The target is a GNAT-family acetyltransferase from Cytophagales, possibly a single domain of the protein. Its binding site combines several helices, a strand and adjoining loops, and the design is a 63-residue minibinder.

Target sequence: MKTLLKENIYIETASVQDAELLADLQCKMAWETEEYMLDRNTVLQGLQALFNDVSKGIYYKVTHNEQVIGCMLNTFEWSEWRNGYVLWIQSLYIVPEFRAQGLFKLMYQYLQHKVKADNNLMGIRLYVDKTNVKASQVYKAIGMSDEHYTFFEWLNE

Starting binder: MKELLEKLQAIIDTGSPKVYPQAKELLLGFDFKSDEEFQELVDFAMGNDNAYENLVFIFAPIN

The predicted pose of the binder on its target:
């Protein structure tokens, strides 16, 4: 089922048929934002695994006249303190020619509506590069907070 | 700052496929001297969803 965001632009759950295209979009995003050559085969395998297991997350695609122009991934964090899930926004991308049309805010509001309508969803989180002070100001402006946690990581490399 | 915002609005108002690259060039070429000065841009963008979207993709991508 697709949801209208604005004239001729929809958001809907992606499926395995979209995996190759989504991998391409993620490679474009990694290069654009970090000048990083993402390993497409690894990403494609990760997408195929995700589409085979709903507990890993939900990928969305954004379409204009049936052509995919954007995407985002939601993953789930169980919070026993809240007795529910917090949605993480990851891998959010809109192709450059469809930017500056307010689609990000419509996508964010789409998720806010899902959270408000589902008693099992407790909120929305995202993270940005911690050295990116401007990003903090951007997301605080829409009511998000960075006051409570610092994330640490150890990656098995 | 006032001149920057007027240029940004003019670019957005064209509605062309080149709005994002033109906005990116304009905003990355500007020397924000403080967090407060950048906040002025953010505050302007809160009244303009198209401008806010440019800030997300230029300054705050979600990988």
């Amino acid at each position: 089922m697709k949801t209208l965001l604005k004239e001729n632009i929809y958001i809907e759950t992606a499926s395995v048929q979209d995996a190759e295209l989504l991998a391409d979009l993620q490679c474009k995003m990694a290069w654009e934002t970090e000048e990083y050559m993402l390993d497409r085969n690894t990403v494609l395998q990760g997408l195929q695994a995700l589409f085979n297991d709903v507990s890993k997350g939900i990928y969305y695609k954004v379409t204009h006249n049936e052509q995919v122009i954007g995407c985002m991934l939601n993953t789930f964090e169980w919070s026993e303190w809240r007795n529910g899930y917090v949605l993480w926004i990851q891998s959010l991308y809109i192709v450059p020619e469809f930017r500056a049309q307010g689609l990000f805010k419509l996508m964010y509001q789409y998720l806010q509506h899902k959270v408000k309508a589902d008693n099992n969803l407790m909120g929305i989180r995202l993270y940005v590069d911690k050295t990116n002070v401007k990003a903090s100001q951007v997301y605080k402006a829409i009511g998000m907070s960075d006051e409570h946690y610092t994330f640490f990581e150890w990656l098995n490399e | 700052m006032k001149e920057l915002l007027e240029k940004l609005q003019a670019i957005i108002d064209t509605g062309s496929p080149k709005v994002y690259p033109q906005a990116k060039e304009l905003l990355l070429g500007f020397d924000f001297k403080s967090d407060e000065e950048f906040q002025e841009l953010v505050d302007f963008a809160m009244g303009n969803d198209n401008a806010y979207e440019n800030l997300v993709f230029i300054f705050a991508p979600i990988n």

All structures and binding effects here are computed, and none is measured. Each variant is made from the baseline, the best design so far, and compared with it. Edited residues belong to the binder, and the residues they contact belong to the target.

The first variant changes Tyr52 to Phe and Phe57 to Met, both in the binder's fourth helix. Tyr52 rests against Phe104, Val138 and Ile142 and hydrogen-bonds to the Val138 backbone, while Phe57 meets Leu92, Tyr93, Ile94 and Arg99. Predicted affinity holds steady, and the baseline stays. Phe52 loses the hydrogen bond but keeps the hydrophobic neighbors, which may matter more; Met57 retains Ile94 and Arg99.

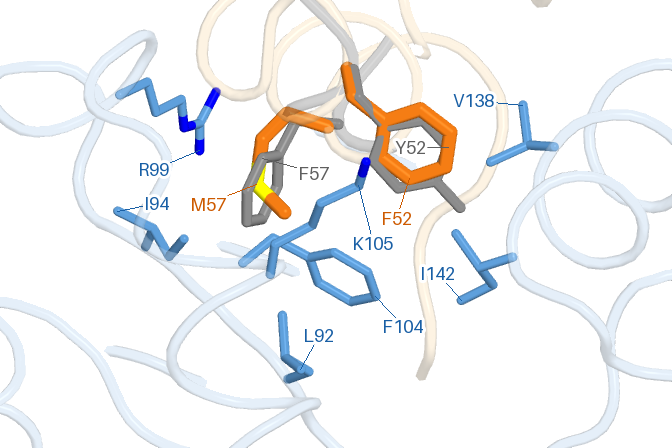
Tyr52 to Phe and Phe57 to Met (old side chains gray, new orange), with target Ile94, Arg99, Phe104 and Val138 in blue. In every panel, a dashed line is a polar contact in that particular model; the description keeps to bonds found in a majority of the models.

Next come Val42 to Phe and Phe59 to Leu. Val42, in the third helix, grazes Gln137 and Ala141; Phe59, in the fourth, lies against Lys134 and hydrogen-bonds through its backbone to Asn132. The calculation strongly disfavors the pair. The binder cannot be placed reliably, so crowding at 42 and loss of the ring at 59 are only possible causes.

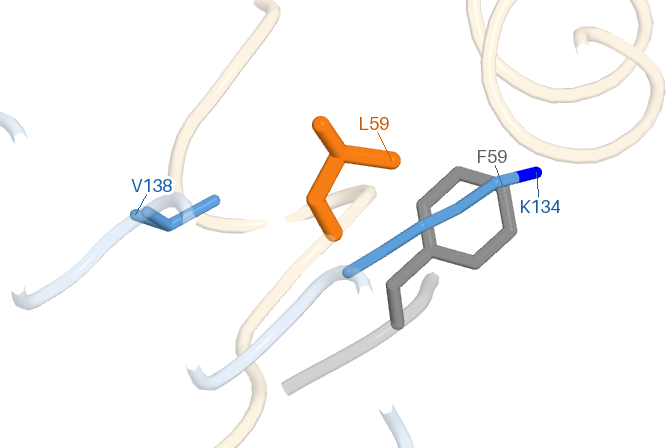
Phe59 to Leu, with target Lys134 and Val138.

Another variant pairs Glu53 to Asp with Asn63 to His. Glu53, in the fourth helix, hydrogen-bonds to the target backbone from Ala100 through Phe104. Terminal Asn63 bonds to Thr33, Glu34 and Ser91. Predicted affinity increases, and both edits enter the baseline. Asp53 keeps the backbone bonds with a shorter side chain, perhaps holding its carboxylate more rigidly against the amides. His63 adds contact with Met29, so either edit could contribute.

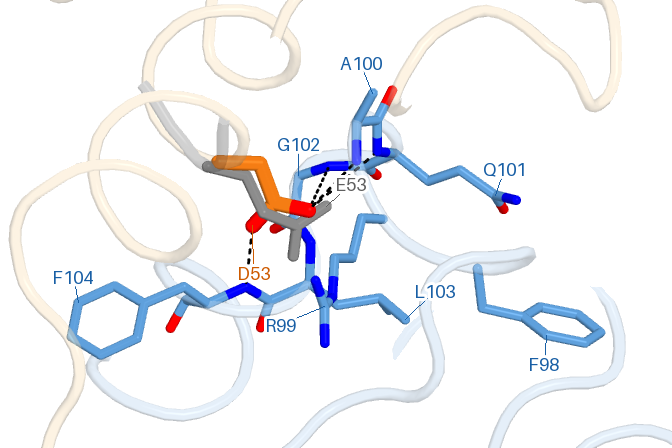
Glu53 to Asp, with the target stretch from Phe98 to Phe104.

Pro17 to Ser alters a loop residue with no lasting target contact, and Asn54 to Leu alters a fourth-helix residue touching Ala100. The predicted effect is positive, and both are carried forward. Ser17 only brushes Glu97, and Leu54 still touches Ala100. Leucine may better suit that methyl group and the binder's helix, though neither edit is isolated.

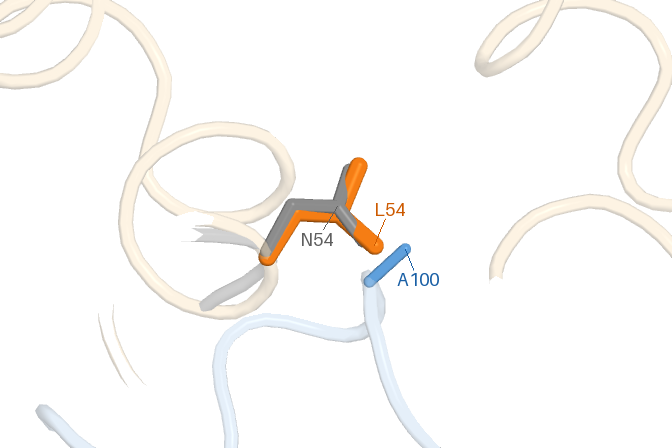
Asn54 to Leu, with target Ala100.

Ala45 to Asp, in the third helix and without steady target contact, accompanies Ile62 to Phe. In the binder's tail, Ile62 nestles among Ile89, Gln90, Phe104 and Tyr139, its backbone pairing with Ser91 and Leu92. Predicted affinity decreases sharply. Phe62 reaches much the same pocket but loses the backbone pairing, suggesting that the ring displaces the tail. Asp45 makes no steady contact but could disturb the fold.

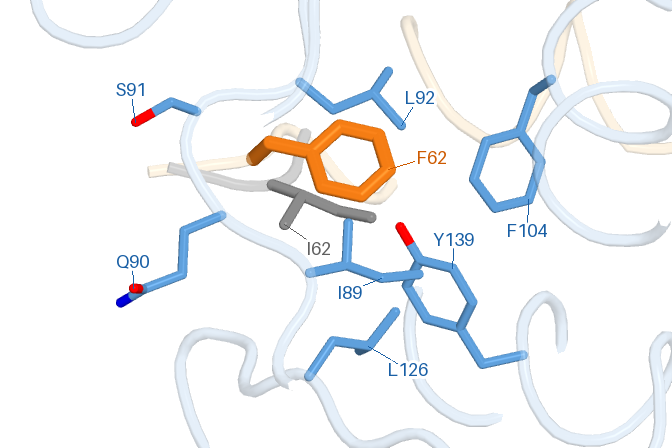
Ile62 to Phe, with target Ile89, Ser91, Leu92, Phe104 and Tyr139.

The next edits are Phe59 to Lys, at the Lys134 contact, and Pro61 to Glu, where the tail touches Thr33. By the model, this variant is far less likely to bind, and no dependable complex emerges. Lys59 might repel Lys134, or Glu61 might loosen the tail and repel the target's Glu32 and Glu34.

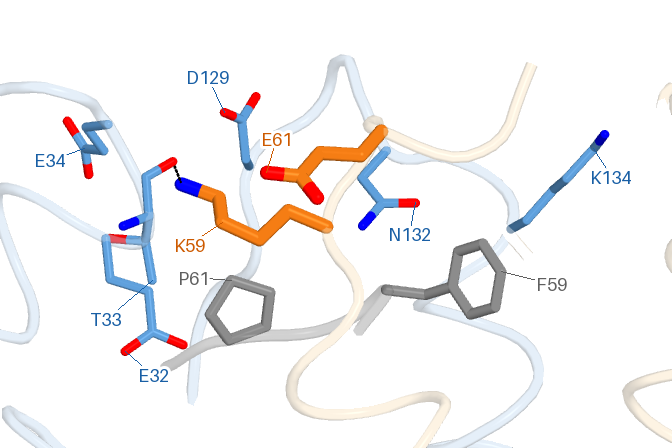
Phe59 to Lys and Pro61 to Glu, with target Glu32, Thr33, Glu34 and Lys134.

Pro21 to Tyr changes a second-helix residue lacking steady target contact, while His63 to Asn replaces the residue touching Met29, Thr33, Glu34 and Ser91. The predicted effect is neutral, so neither is kept. Tyr21 reaches Pro96, and Asn63 loses Met29 but bonds to the other partners. This hints that Asp53 mattered more than His63 in their joint gain.

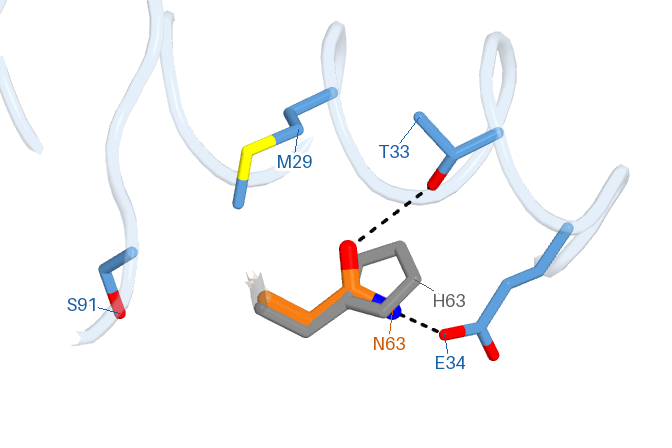
His63 to Asn, with target Met29, Thr33, Glu34 and Ser91.

Phe32 to Arg replaces a loop residue lying against Lys134, and Leu55 to Ala trims a fourth-helix residue that skims Val138. Together they are expected to reduce affinity. Ala55 still skims Val138, but Arg32 has no stable partner. A positive charge is plausibly a poor substitute for a ring beside lysine.

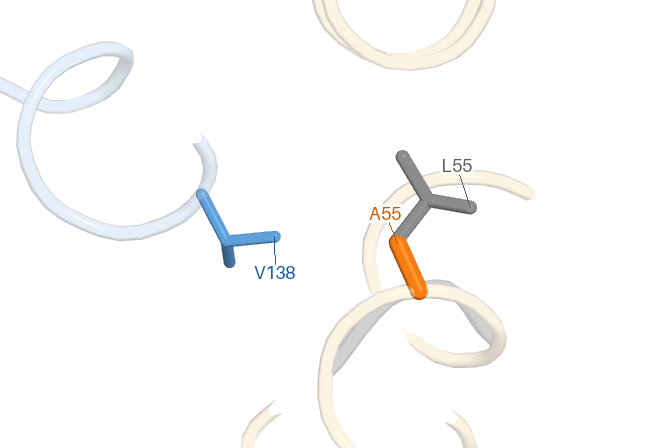
Leu55 to Ala, with target Val138.

Phe59 to Gln, beside Lys134, now comes with Ile62 to Leu, in the pocket by Ile89 and Phe104. The predicted effect is negative. Gln59 keeps its predecessor's contacts, but Leu62 shifts toward Leu92 and Leu126 and loses the backbone pairing, while Pro61 and His63 let go of Thr33. Isoleucine's branching may hold the tail extended, although Gln59 could share responsibility.

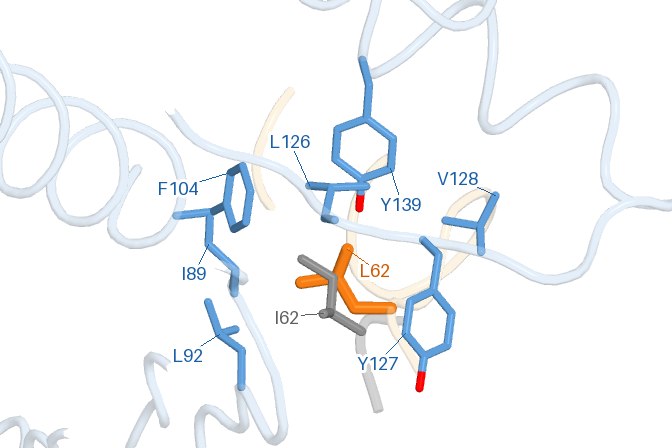
Ile62 to Leu, with target Ile89, Leu92, Leu126 and Tyr139.

Leu55 to Ala, at the edge of Val138, returns with Phe59 to Tyr, against Lys134. Predicted affinity is about unchanged, and the baseline stands. Tyr59 preserves the Lys134 and Asn132 contacts, consistent with an aromatic ring suiting this position. Tolerance of Ala55 here also points to Arg32 as the earlier liability.

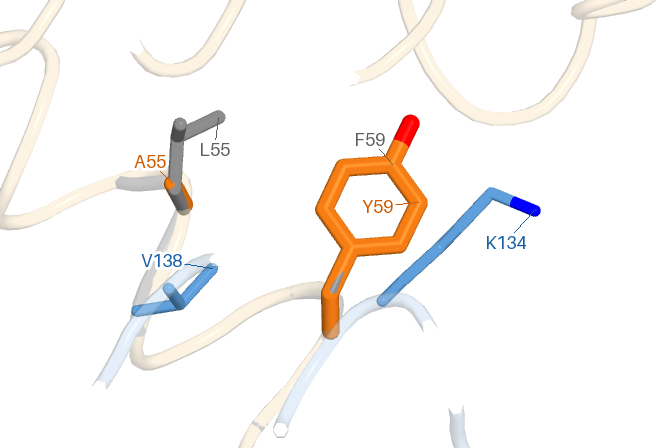
Phe59 to Tyr and Leu55 to Ala, with target Lys134 and Val138.

Met46 to Gln changes a third-helix residue covering Ala141 and Ile142, alongside Phe59 to Ala at the Lys134 contact. The calculation disfavors this variant. Gln46 gains a hydrogen bond to the Ala141 backbone but leaves Ile142, and Ala59 no longer reaches Lys134. Either loss of nonpolar contact could explain the decline.

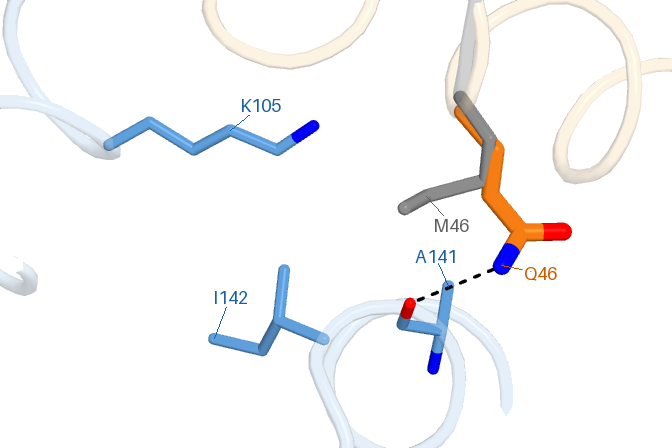
Met46 to Gln, with target Lys105, Ala141 and Ile142.

Met46 to Lys, again by Ala141 and Ile142, is combined with His63 to Asn, by Thr33 and Glu34. The model finds binding about equally likely, and neither edit is adopted. Asn63 preserves the terminal hydrogen bonds. Lys46 also leaves Ile142, without apparent cost, making Ala59 the likelier cause of the previous decline.

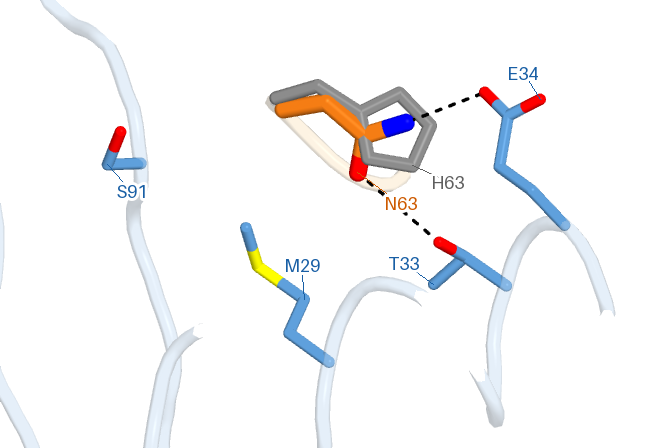
His63 to Asn, with target Met29, Thr33, Glu34 and Ser91.

Ala23 to Met enlarges a second-helix residue with no persistent target contact, and Asp53 to Glu lengthens the side chain bonded to the Ala100–Phe104 backbone. Predicted affinity decreases greatly. Glu53 keeps those bonds and Met23 finds no partner, so the contacts do not explain the drop. Glutamate may fit less comfortably, or methionine may strain the binder's fold.

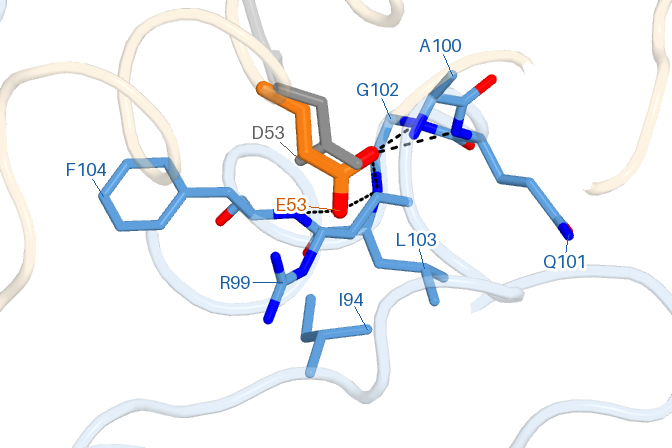
Asp53 to Glu, with the target stretch from Arg99 to Phe104.

In the following variant, Met46 to Ile, over Ala141 and Ile142, joins Tyr52 to Phe, by Phe104, Lys105, Val138 and Ile142. The predicted effect is negligible, leaving the baseline in place. Ile46 keeps Ala141 and makes a backbone hydrogen bond to Lys105. Phe52 retains its neighbors, again suggesting that the hydroxyl is dispensable.

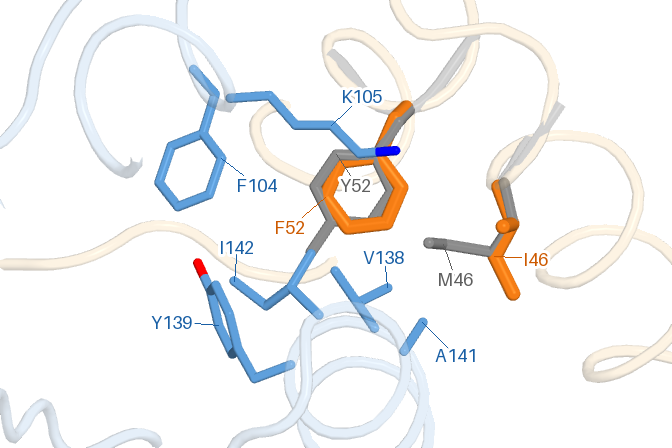
Tyr52 to Phe and Met46 to Ile, with target Phe104, Lys105, Val138 and Ala141.

Ser17 to Arg, at the loop position brushing Glu97, is tried with Tyr52 to Phe, which removes the hydroxyl near Val138. The calculation has no clear preference, so the baseline remains. Phe52 sits as before, and Arg17 forms a salt bridge with Glu97. Such peripheral charge pairs may add little because water competes for both partners.

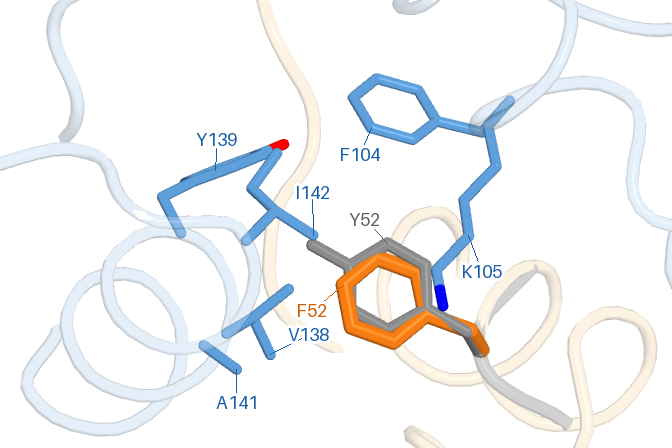
Tyr52 to Phe, with target Phe104, Lys105, Val138 and Ile142.

Asp53 to Ser shortens the residue bonded to the Ala100–Phe104 backbone, and Leu54 to Met changes the neighboring contact with Ala100. Predicted affinity stays level, and neither is retained. Ser53 bonds only to the Leu103 and Phe104 backbone, while Met54 keeps Ala100. A short polar group may therefore suffice at 53, unless Met54 compensates.

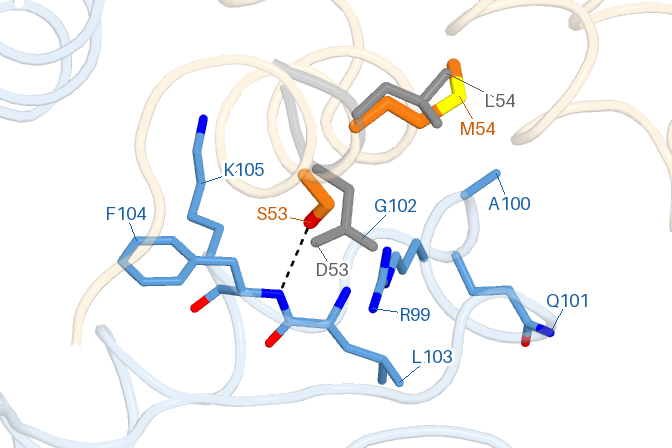
Asp53 to Ser and Leu54 to Met, with the target stretch from Arg99 to Lys105.

The best design carries Pro17 to Ser, Glu53 to Asp, Asn54 to Leu and Asn63 to His. The calculation strongly favors it over the start and models its interface confidently.

Final binder: MKELLEKLQAIIDTGSSKVYPQAKELLLGFDFKSDEEFQELVDFAMGNDNAYDLLVFIFAPIH

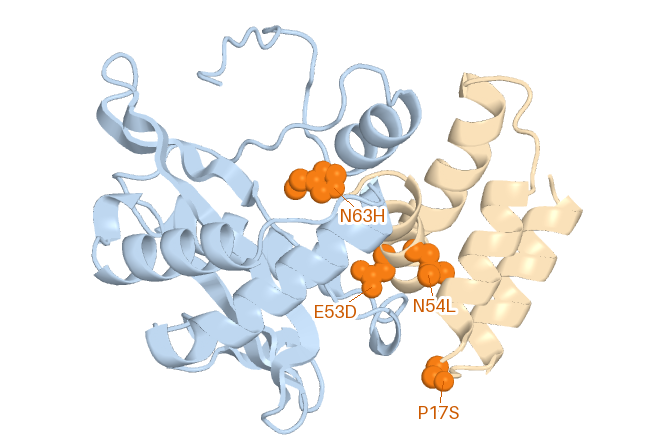
The final complex, with the target pale blue, the binder pale orange and changed side chains as orange spheres.

The predictions favor an interface carried mainly by the binder's fourth helix and tail. They favor a short hydrogen-bond acceptor, Asp or Ser, at 53 against the target's Ala100–Phe104 backbone, with Leu or Met at 54. Position 52 suits an aromatic ring against target Phe104 and Val138, and 57 accepts Phe or Met. Rings at 32 and 59 appear to suit target Lys134. In the tail, Ile62 fills a hydrophobic pocket while pairing with the target's Ser91 and Leu92 backbone, and His or Asn serves at 63. Binder positions 17, 46 and 55 seem more permissive.

Because edits came in pairs, the cautions are inferences. The predictions argue against nonaromatic residues at 32 or 59, Leu or Phe at 62, and the combination of Glu53 with Met23. Phe42, Asp45 and Glu61 also remain suspect, each appearing only in a strongly disfavored variant.